# Design review: a minibinder against a mycobacterial glyoxylase I family protein

The binder covered a patch where a helix lies beside a strand on the target, a glyoxylase I family protein from Mycobacteriaceae. The helix presented acidic side chains along with a valine and a threonine, while the strand offered aliphatic side chains, glutamines and exposed backbone. All structures and binding outcomes described here were computed, and none was measured.

Target sequence: MSEFRAGAVRYLVTDLERSVDFYTGIGFLLVQQRGPVAILTNAALTLWLSGPGSSGSRPLPDGRSQRPGGSNRLVLEVSEIESRIAELERRGVPFRNTLEVGPGGKQVQVEDPDGNPIELFEPASGGGFHAASAGGQAPRSSRAVDTAISE

Starting binder, 93 residues: SKKATVIVKTSDGKLLKARAFALKKNRVYVYAKDDDGKPFGVIIFNADDAEKVKIQVNGQAQMEADSAKMDGNKLTLKIKELGIDITIIFKDD

A model of the two together, with the target as the first chain:
């Protein structure tokens, strides 16, 4: 049986250069660019930006179009989330909601230039994706974090 | 061209693995790895005019390089925060 290994998240974009500017402006690194596709990283997260003409943006065989957007999102851990919000507001980045504060931490959602969602998450002291383990271990309390951040 | 020529060295002269991309006019995106193999990125704005160069390291606020010099088709930047020098060699594609 074939092995399933972690790879990338794919976001569809309509203007590759615009999207590369956006994601590198918030800490992603441009690793490679191949025609209509850019490959970016942020720590262990690999993001494929798929522009017009990429195979990843083609209509599905049953005729459905594939579009950016939706509710499923990247979650980026940040510190001092209020300062990050102020910075992104100054840059004109669209926000989907206002800062949500709960026992597990703080979160807010923004959009990239095509409306793809990105969640900014500041864990409460002692929590979070990177504070729970130096080895990259998933937090034992990932359910609790989800419950505490959003309803 | 989507890929540009880049040389990245530590302040003590060690060559680091790096790639650079020029997706926009006068803007260069550098991807590199430090001595420990940890990746970092530098965006160079106004890369065709050493006096106007701004840089952005790992998505932080824009800043000026500690020095920027154009010599022919080569832009050399010193970035003390990272302990590195970056040379971009501009070519026609």
């Amino acid at each position: 049986m074939s092995e399933f290994r972690a790879g990338a998240v794919r976001y569809l974009v309509t203007d590759l250069e615009r999207s590369v500017d956006f994601y590198t402006g918030i800490g992603f690194l441009l690793v490679q660019q191949r025609g209509p596709v850019a490959i970016l990283t942020n720590a262990a997260l690999t993001l494929w930006l798929s522009g017009p003409g990429s195979s990843g943006s083609r209509p599905l065989p049953d005729g459905r179009s594939q579009r950016p957007g939706g509710s499923n999102r990247l979650v980026l851990e940040v510190s001092e989330i209020e300062s990050r919000i102020a910075e992104l507001e100054r840059r004109g980045v669209p926000f989907r909601n206002t800062l949500e504060v709960g026992p597990g931490g703080k979160q807010v959602q923004v959009e990239d230039p095509d409306g793809n969602p990105i969640e900014l998450f500041e864990p409460a002291s002692g929590g979070g994706f990177h504070a729970a383990s130096a080895g990259g271990q998933a937090p034992r309390s990932s359910r609790a974090v989800d419950t505490a951040i959003s309803e | 061209s989507k890929k540009a020529t880049v040389i990245v060295k530590t302040s003590d002269g060690k060559l680091l693995k790096a790639r650079a991309f020029a997706l926009k006019k006068n803007r260069v995106y550098v991807y590199a790895k430090d001595d420990d193999g940890k990746p970092f990125g530098v965006i160079i704005f106004n890369a065709d005019d050493a006096e106007k160069v701004k840089i952005q390291v790992n998505g932080q606020a824009q800043m000026e390089a500690d020095s920027a010099k154009m010599d022919g088709n080569k832009l050399t930047l010193k970035i003390k925060e990272l302990g590195i020098d970056i040379t971009i060699i501009f070519k026609d594609d």

In the starting model, binder Arg19, Phe21, Tyr31 and Pro39 lay along the target strand from Leu29 to Gln33. Binder Leu23, Lys24, Arg27 and Ile43 faced the target helix at Glu17, Val20, Asp21 and Thr24. Binder Tyr29 reached both elements.

## The central sheet and outlying loops

Introduced into the starting binder, Ala61→Leu/Gln62→Ala was a setback for predicted binding. Neither loop residue had held a steady contact with the target, yet the candidate could not be placed on it reliably. The contacts did not explain the loss.

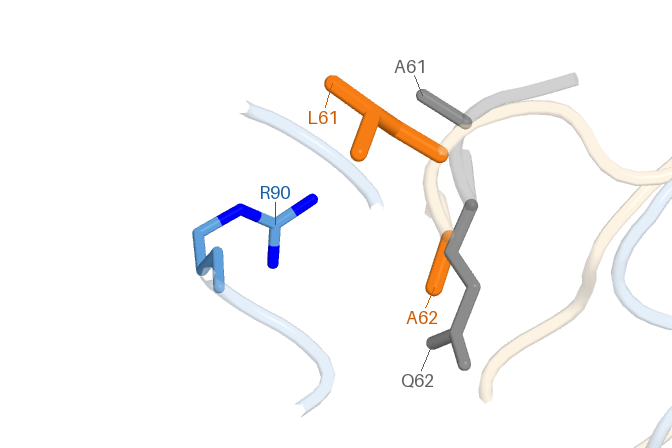
Ala61→Leu/Gln62→Ala near target Arg90, with old side chains in gray, new ones in orange and the target in blue. In every panel, a dashed line is a polar contact in that particular model; the discussion ignores those that don't recur across predictions.

Carrying Val42→Gln/Asn46→Arg/Ala61→Leu, the binder was predicted to bind far worse than the starting design. None of the original residues had engaged the target consistently, and the candidate's binding mode was uncertain. Valine suits β-strands, so its removal may have unsettled the binder's sheet, although Leu61 was also shared with the previous candidate.

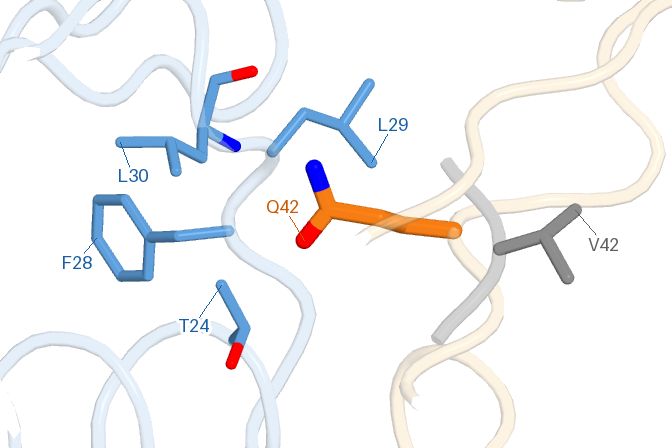
Val42→Gln with target Thr24, Phe28, Leu29 and Leu30.

Computed affinity following Tyr29→Lys/Phe40→Ile turned out far lower. Binder Tyr29 had rested against target Val20, Thr24 and Leu30 and hydrogen-bonded to Asp21, whereas binder Phe40 had only grazed target Leu29. No dependable complex emerged, plausibly because a flexible, charged lysine covered this largely nonpolar patch poorly.

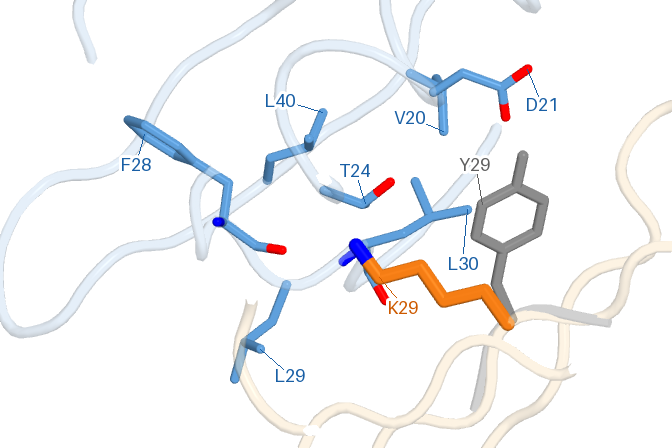
Tyr29→Lys, overlaid on the earlier pose, with target residues including Val20, Asp21, Thr24 and Leu30.

The next candidate was Asn46→Arg/Met63→Ile, and it was modelled as binding about as tightly as the starting design. Both loop positions lacked lasting target contacts before and after mutation, consistent with a neutral result. The mutations were not kept.

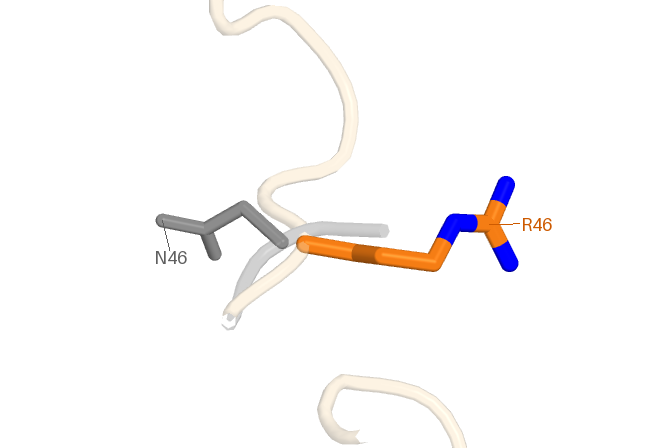
Asn46→Arg, with the old binder overlaid on the new pose and no target residue near enough to draw.

## The aromatic residues facing the target strand

Swapped into the starting design, Tyr29→Arg/Tyr31→Phe/Gln56→Ser severely impaired predicted binding. Binder Tyr31 had covered target Leu29, Leu30 and Val31, while binder Gln56 had just brushed target Gly25. The new contacts could not be assigned. Since phenylalanine preserved a ring at position 31, the loss of the Tyr29 ring seemed the likelier cause.

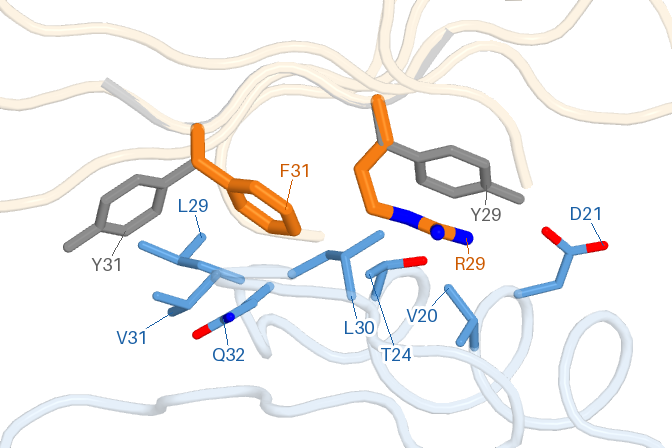
Tyr29→Arg/Tyr31→Phe, overlaid on the earlier pose, with target Val20, Asp21, Thr24 and Leu29 to Gln32.

Introducing Lys2→Ala/Tyr29→Thr was a large setback for modelled binding. Binder Lys2 had leaned on target Gln33, and binder Tyr29 had spanned the helix and strand. The candidate found no well-defined position. Threonine retained a hydroxyl but was probably too short to bridge that distance, and trimming Lys2 may have added to the cost.

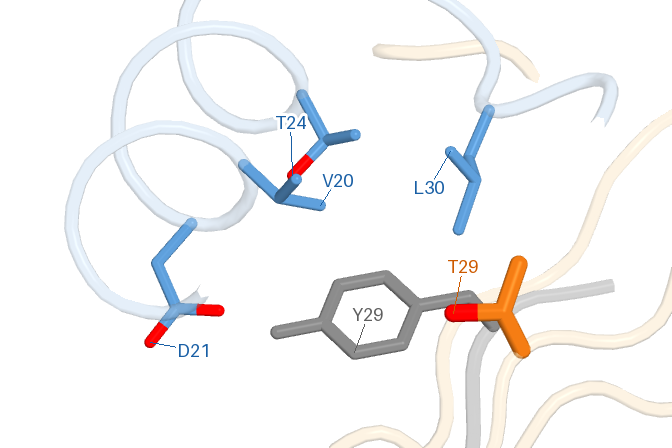
Tyr29→Thr with target Val20, Asp21, Thr24 and Leu30.

With Lys17→Glu/Phe21→Arg/Ile43→Val, the binder was expected to bind worse than the starting design. Binder Phe21 had lain across target Leu30 to Gln33, binder Ile43 had met target Thr24, and binder Lys17 had no regular partner. The resulting complex was uncertain, but reduced nonpolar coverage of the target was a reasonable explanation.

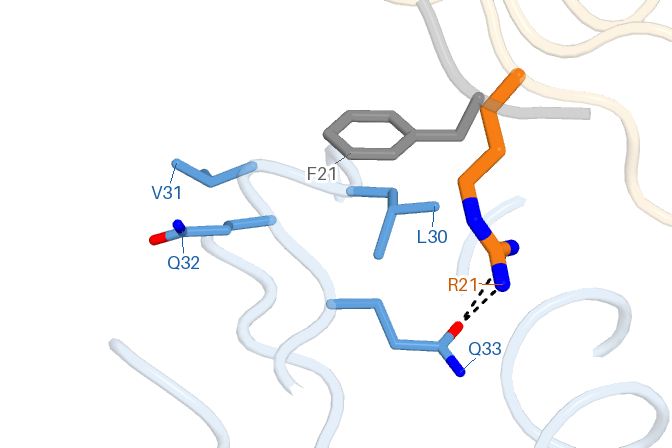
Phe21→Arg with target Leu30, Val31, Gln32 and Gln33.

Predicted affinity after Leu23→Met/Lys24→Pro/Tyr31→Leu came out lower. Binder Leu23 had touched target Glu17, Val20, Leu30 and Gln33, and binder Lys24 had formed a salt bridge with target Asp21. Proline removed that charge and a backbone hydrogen-bond donor, while leucine removed the ring at position 31. Without a trustworthy model of the complex, these possible costs remained inferences.

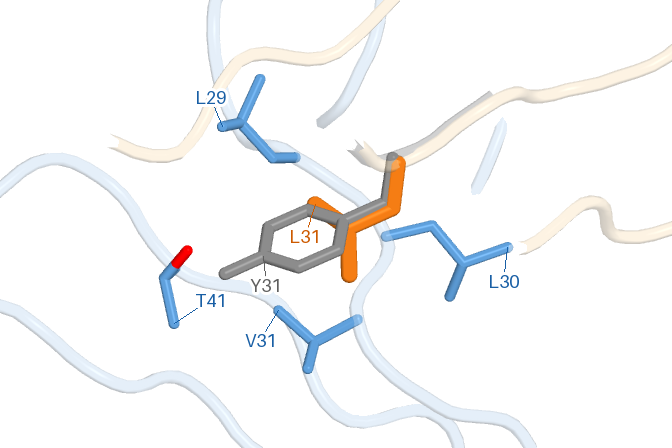
Tyr31→Leu, overlaid on the earlier pose, with target Leu29, Leu30, Val31 and Thr41.

When Phe21→Arg/Tyr29→Phe/Gln56→Phe was evaluated, the prediction was a far looser binder than the starting design. The candidate lacked both the Phe21 ring that had covered the target strand and the Tyr29 hydroxyl suited to bonding with target Asp21, and its placement was unresolved. Keeping a ring at position 29 was insufficient here, though the accompanying mutations obscured the hydroxyl's own worth.

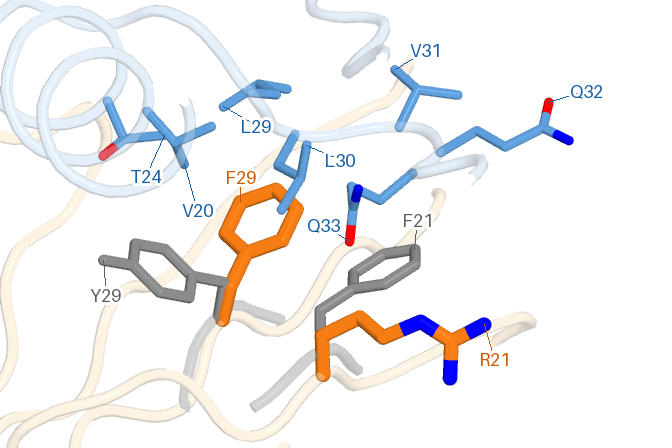
Phe21→Arg/Tyr29→Phe, overlaid on the earlier pose, with target Val20, Thr24 and Leu29 to Gln33.

## The target strand's backbone and glutamines

Swapped into the starting design, Arg19→Lys/Leu23→Met/Lys91→Glu boosted predicted binding. Binder Lys19 preserved arginine's contact with target Val31, including the hydrogen bond to its backbone, and added a hydrogen bond to target Gln32. Binder Met23 stayed against target Glu17 and Val20 but no longer reached Leu30 or Gln33. Binder position 91 had no steady contact in either form.

Nearby, target Gln33 lost its contact with binder Phe21 and gained a hydrogen bond with binder Ser1. The added polar contacts may have driven the gain, but no mutation was tested alone. All three were carried forward as the best design so far.

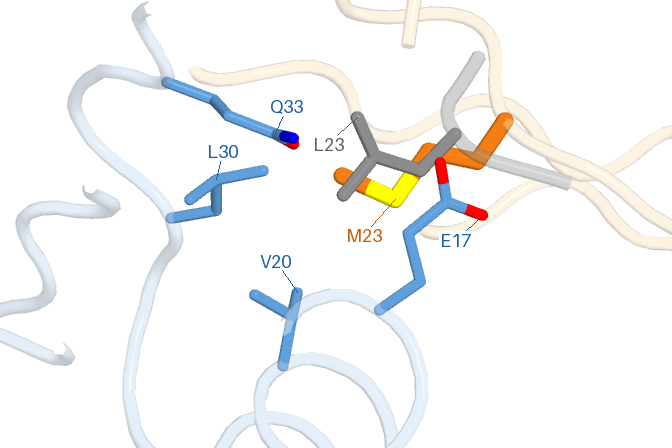
Leu23→Met with target Glu17, Val20, Leu30 and Gln33.

Introduced into this new background, Phe21→Ser/Tyr31→His set predicted binding back. Binder His31 still covered target Leu29, Leu30 and Val31, but the small Ser21 only skimmed the strand that phenylalanine had lain against. The hydrogen bonds from binder Ser1 to target Gln33 and from binder Lys19 to the target Val31 backbone also disappeared. The larger rings may therefore have helped hold neighboring polar groups in place.

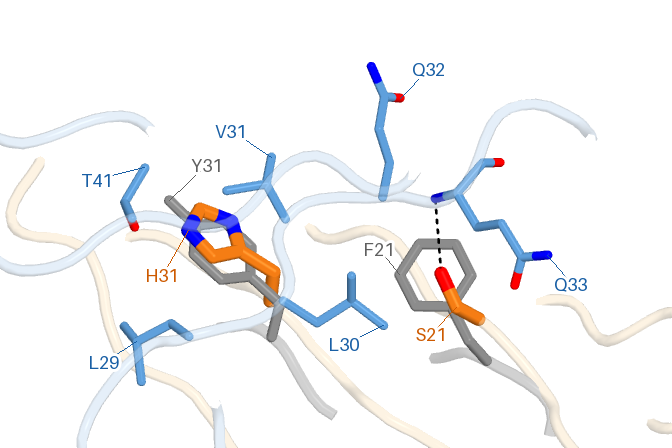
Phe21→Ser/Tyr31→His with target Leu29 to Gln33 and Thr41.

Carrying Lys19→Tyr/Tyr29→Ile/Phe40→Leu, the binder was computed to bind far worse than the best design so far. The mutations removed the lysine that had bonded to target Val31 and Gln32, together with the tyrosine linking helix and strand. Binder Phe40 had contributed little direct contact. No convincing arrangement emerged, perhaps because isoleucine, although hydrophobic, offered neither tyrosine's reach nor its hydroxyl.

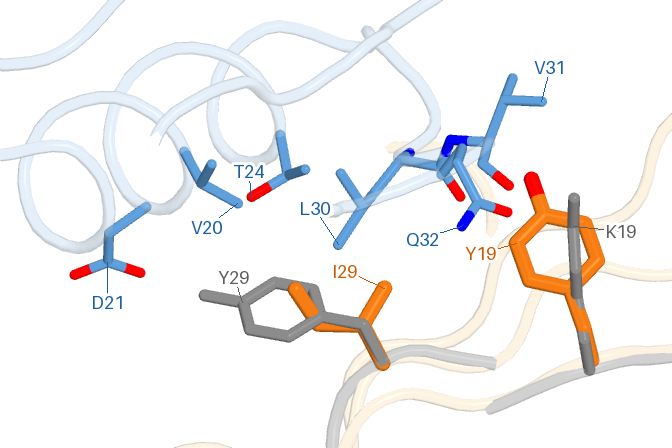
Lys19→Tyr/Tyr29→Ile, overlaid on the earlier pose, with target Val20, Asp21, Thr24 and Leu30 to Gln32.

## The acidic helix

Modelled affinity following Ser1→Leu/Lys24→Arg turned out lower than that of the best design so far. In that design, binder Lys24 had made a backbone hydrogen bond with target Glu17; Arg24 formed a salt bridge with it instead. Binder Leu1 replaced serine's hydrogen bond to target Gln33 with a backbone one and settled against target Glu17, Val20 and Gln33. Binder Phe21 also regained contact with target Gln33. These apparently favorable contacts did not account for the decline.

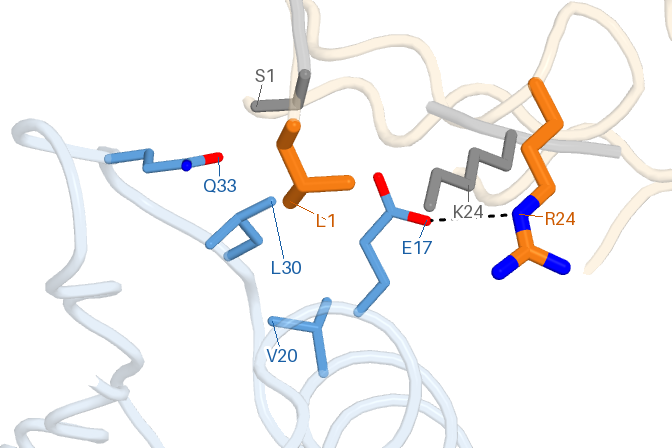
Ser1→Leu/Lys24→Arg with target Glu17, Val20, Leu30 and Gln33.

The candidate with Met23→Phe/Lys24→Leu/Tyr31→Arg was predicted to be a far looser binder than the best design so far. A rigid ring replaced the flexible methionine beside target Glu17 and Val20, a positive charge vanished near the acidic helix, and another appeared where tyrosine had covered the aliphatic strand. Each was a plausible mismatch, but the complex was too uncertain to distinguish them.

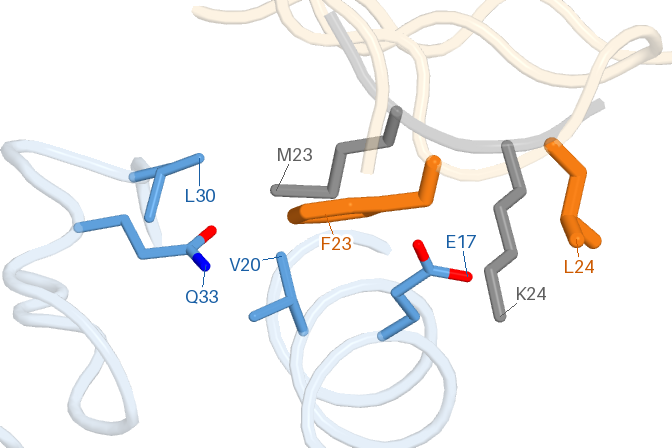
Met23→Phe/Lys24→Leu with target Glu17, Val20, Leu30 and Gln33.

Swapped into the best design so far, Lys24→Arg/Ile43→Asn greatly boosted predicted binding, and both mutations were kept. Binder Arg24 retained the backbone hydrogen bond with target Glu17, lay against that residue, and formed salt bridges with both it and target Asp15. Binder Asn43 exchanged isoleucine's nonpolar contact with target Thr24 for a hydrogen bond.

Elsewhere, binder Arg27 nestled against target Asp21, binder Tyr29 bonded to the target Leu30 backbone, and binder Gly59 gained a backbone hydrogen bond with target Arg91. Close packing was lost between binder Lys19 and target Val31, and between binder Tyr29 and target Val20. Arginine's broad charged group suited the neighboring carboxylates, but the same mutation had accompanied a decline alongside Leu1. The gain may thus have depended on Asn43 or on the pairing.

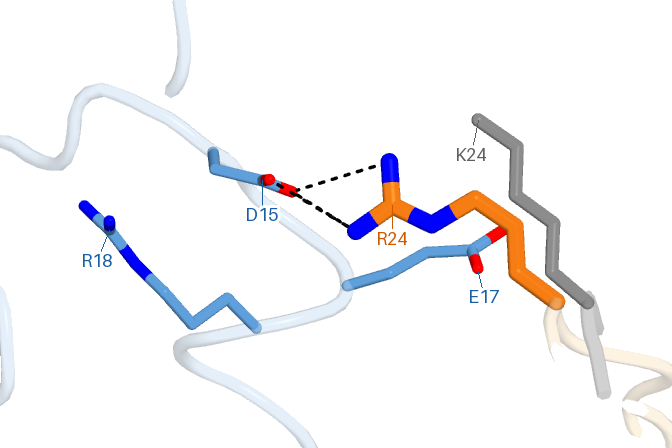
Lys24→Arg with target Asp15, Glu17 and Arg18.

## The interface as a whole

The best design overall carried Arg19→Lys/Leu23→Met/Lys24→Arg/Ile43→Asn/Lys91→Glu. It was predicted to bind far better than the starting design, with a confidently modelled interface.

Final sequence: SKKATVIVKTSDGKLLKAKAFAMRKNRVYVYAKDDDGKPFGVNIFNADDAEKVKIQVNGQAQMEADSAKMDGNKLTLKIKELGIDITIIFEDD

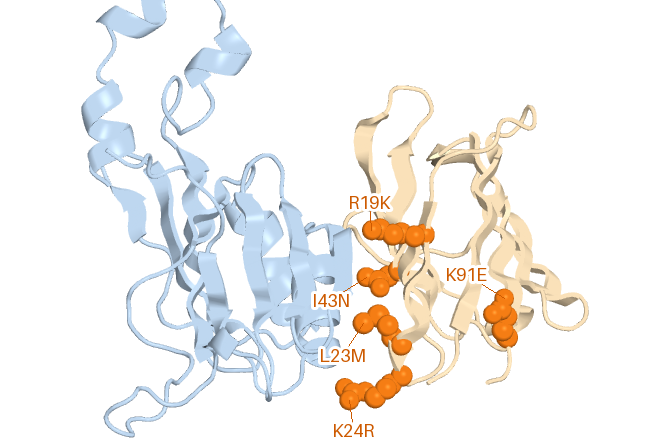
The final complex, with the target in pale blue, the binder in pale orange and the mutated side chains as orange spheres.

Along the target strand, the predictions favored an aromatic binder surface: Phe21 against target Leu30 and Gln32, Tyr29 across target Thr24, Leu29 and Leu30, and Tyr31 over target Leu29 and Val31. Binder Pro39 added contact with target Leu29, and binder Lys19 supplied a hydrogen bond to the target Val31 backbone.

Along the helix, they favored positive charge at binder positions 24 and 27, facing target Asp15, Glu17 and Asp21. The best combination also placed a flexible hydrophobic side chain at position 23 beside target Val20, and a small polar amide at position 43 beside target Thr24.

The predictions argued most strongly against replacing binder Tyr29, since every candidate that did so fared far worse. Candidates that replaced binder Phe21 or Tyr31, or removed the charge at position 24, also lost predicted affinity. Although these mutations always came with others, the pattern favored preserving the aromatic center and refining the polar contacts around it.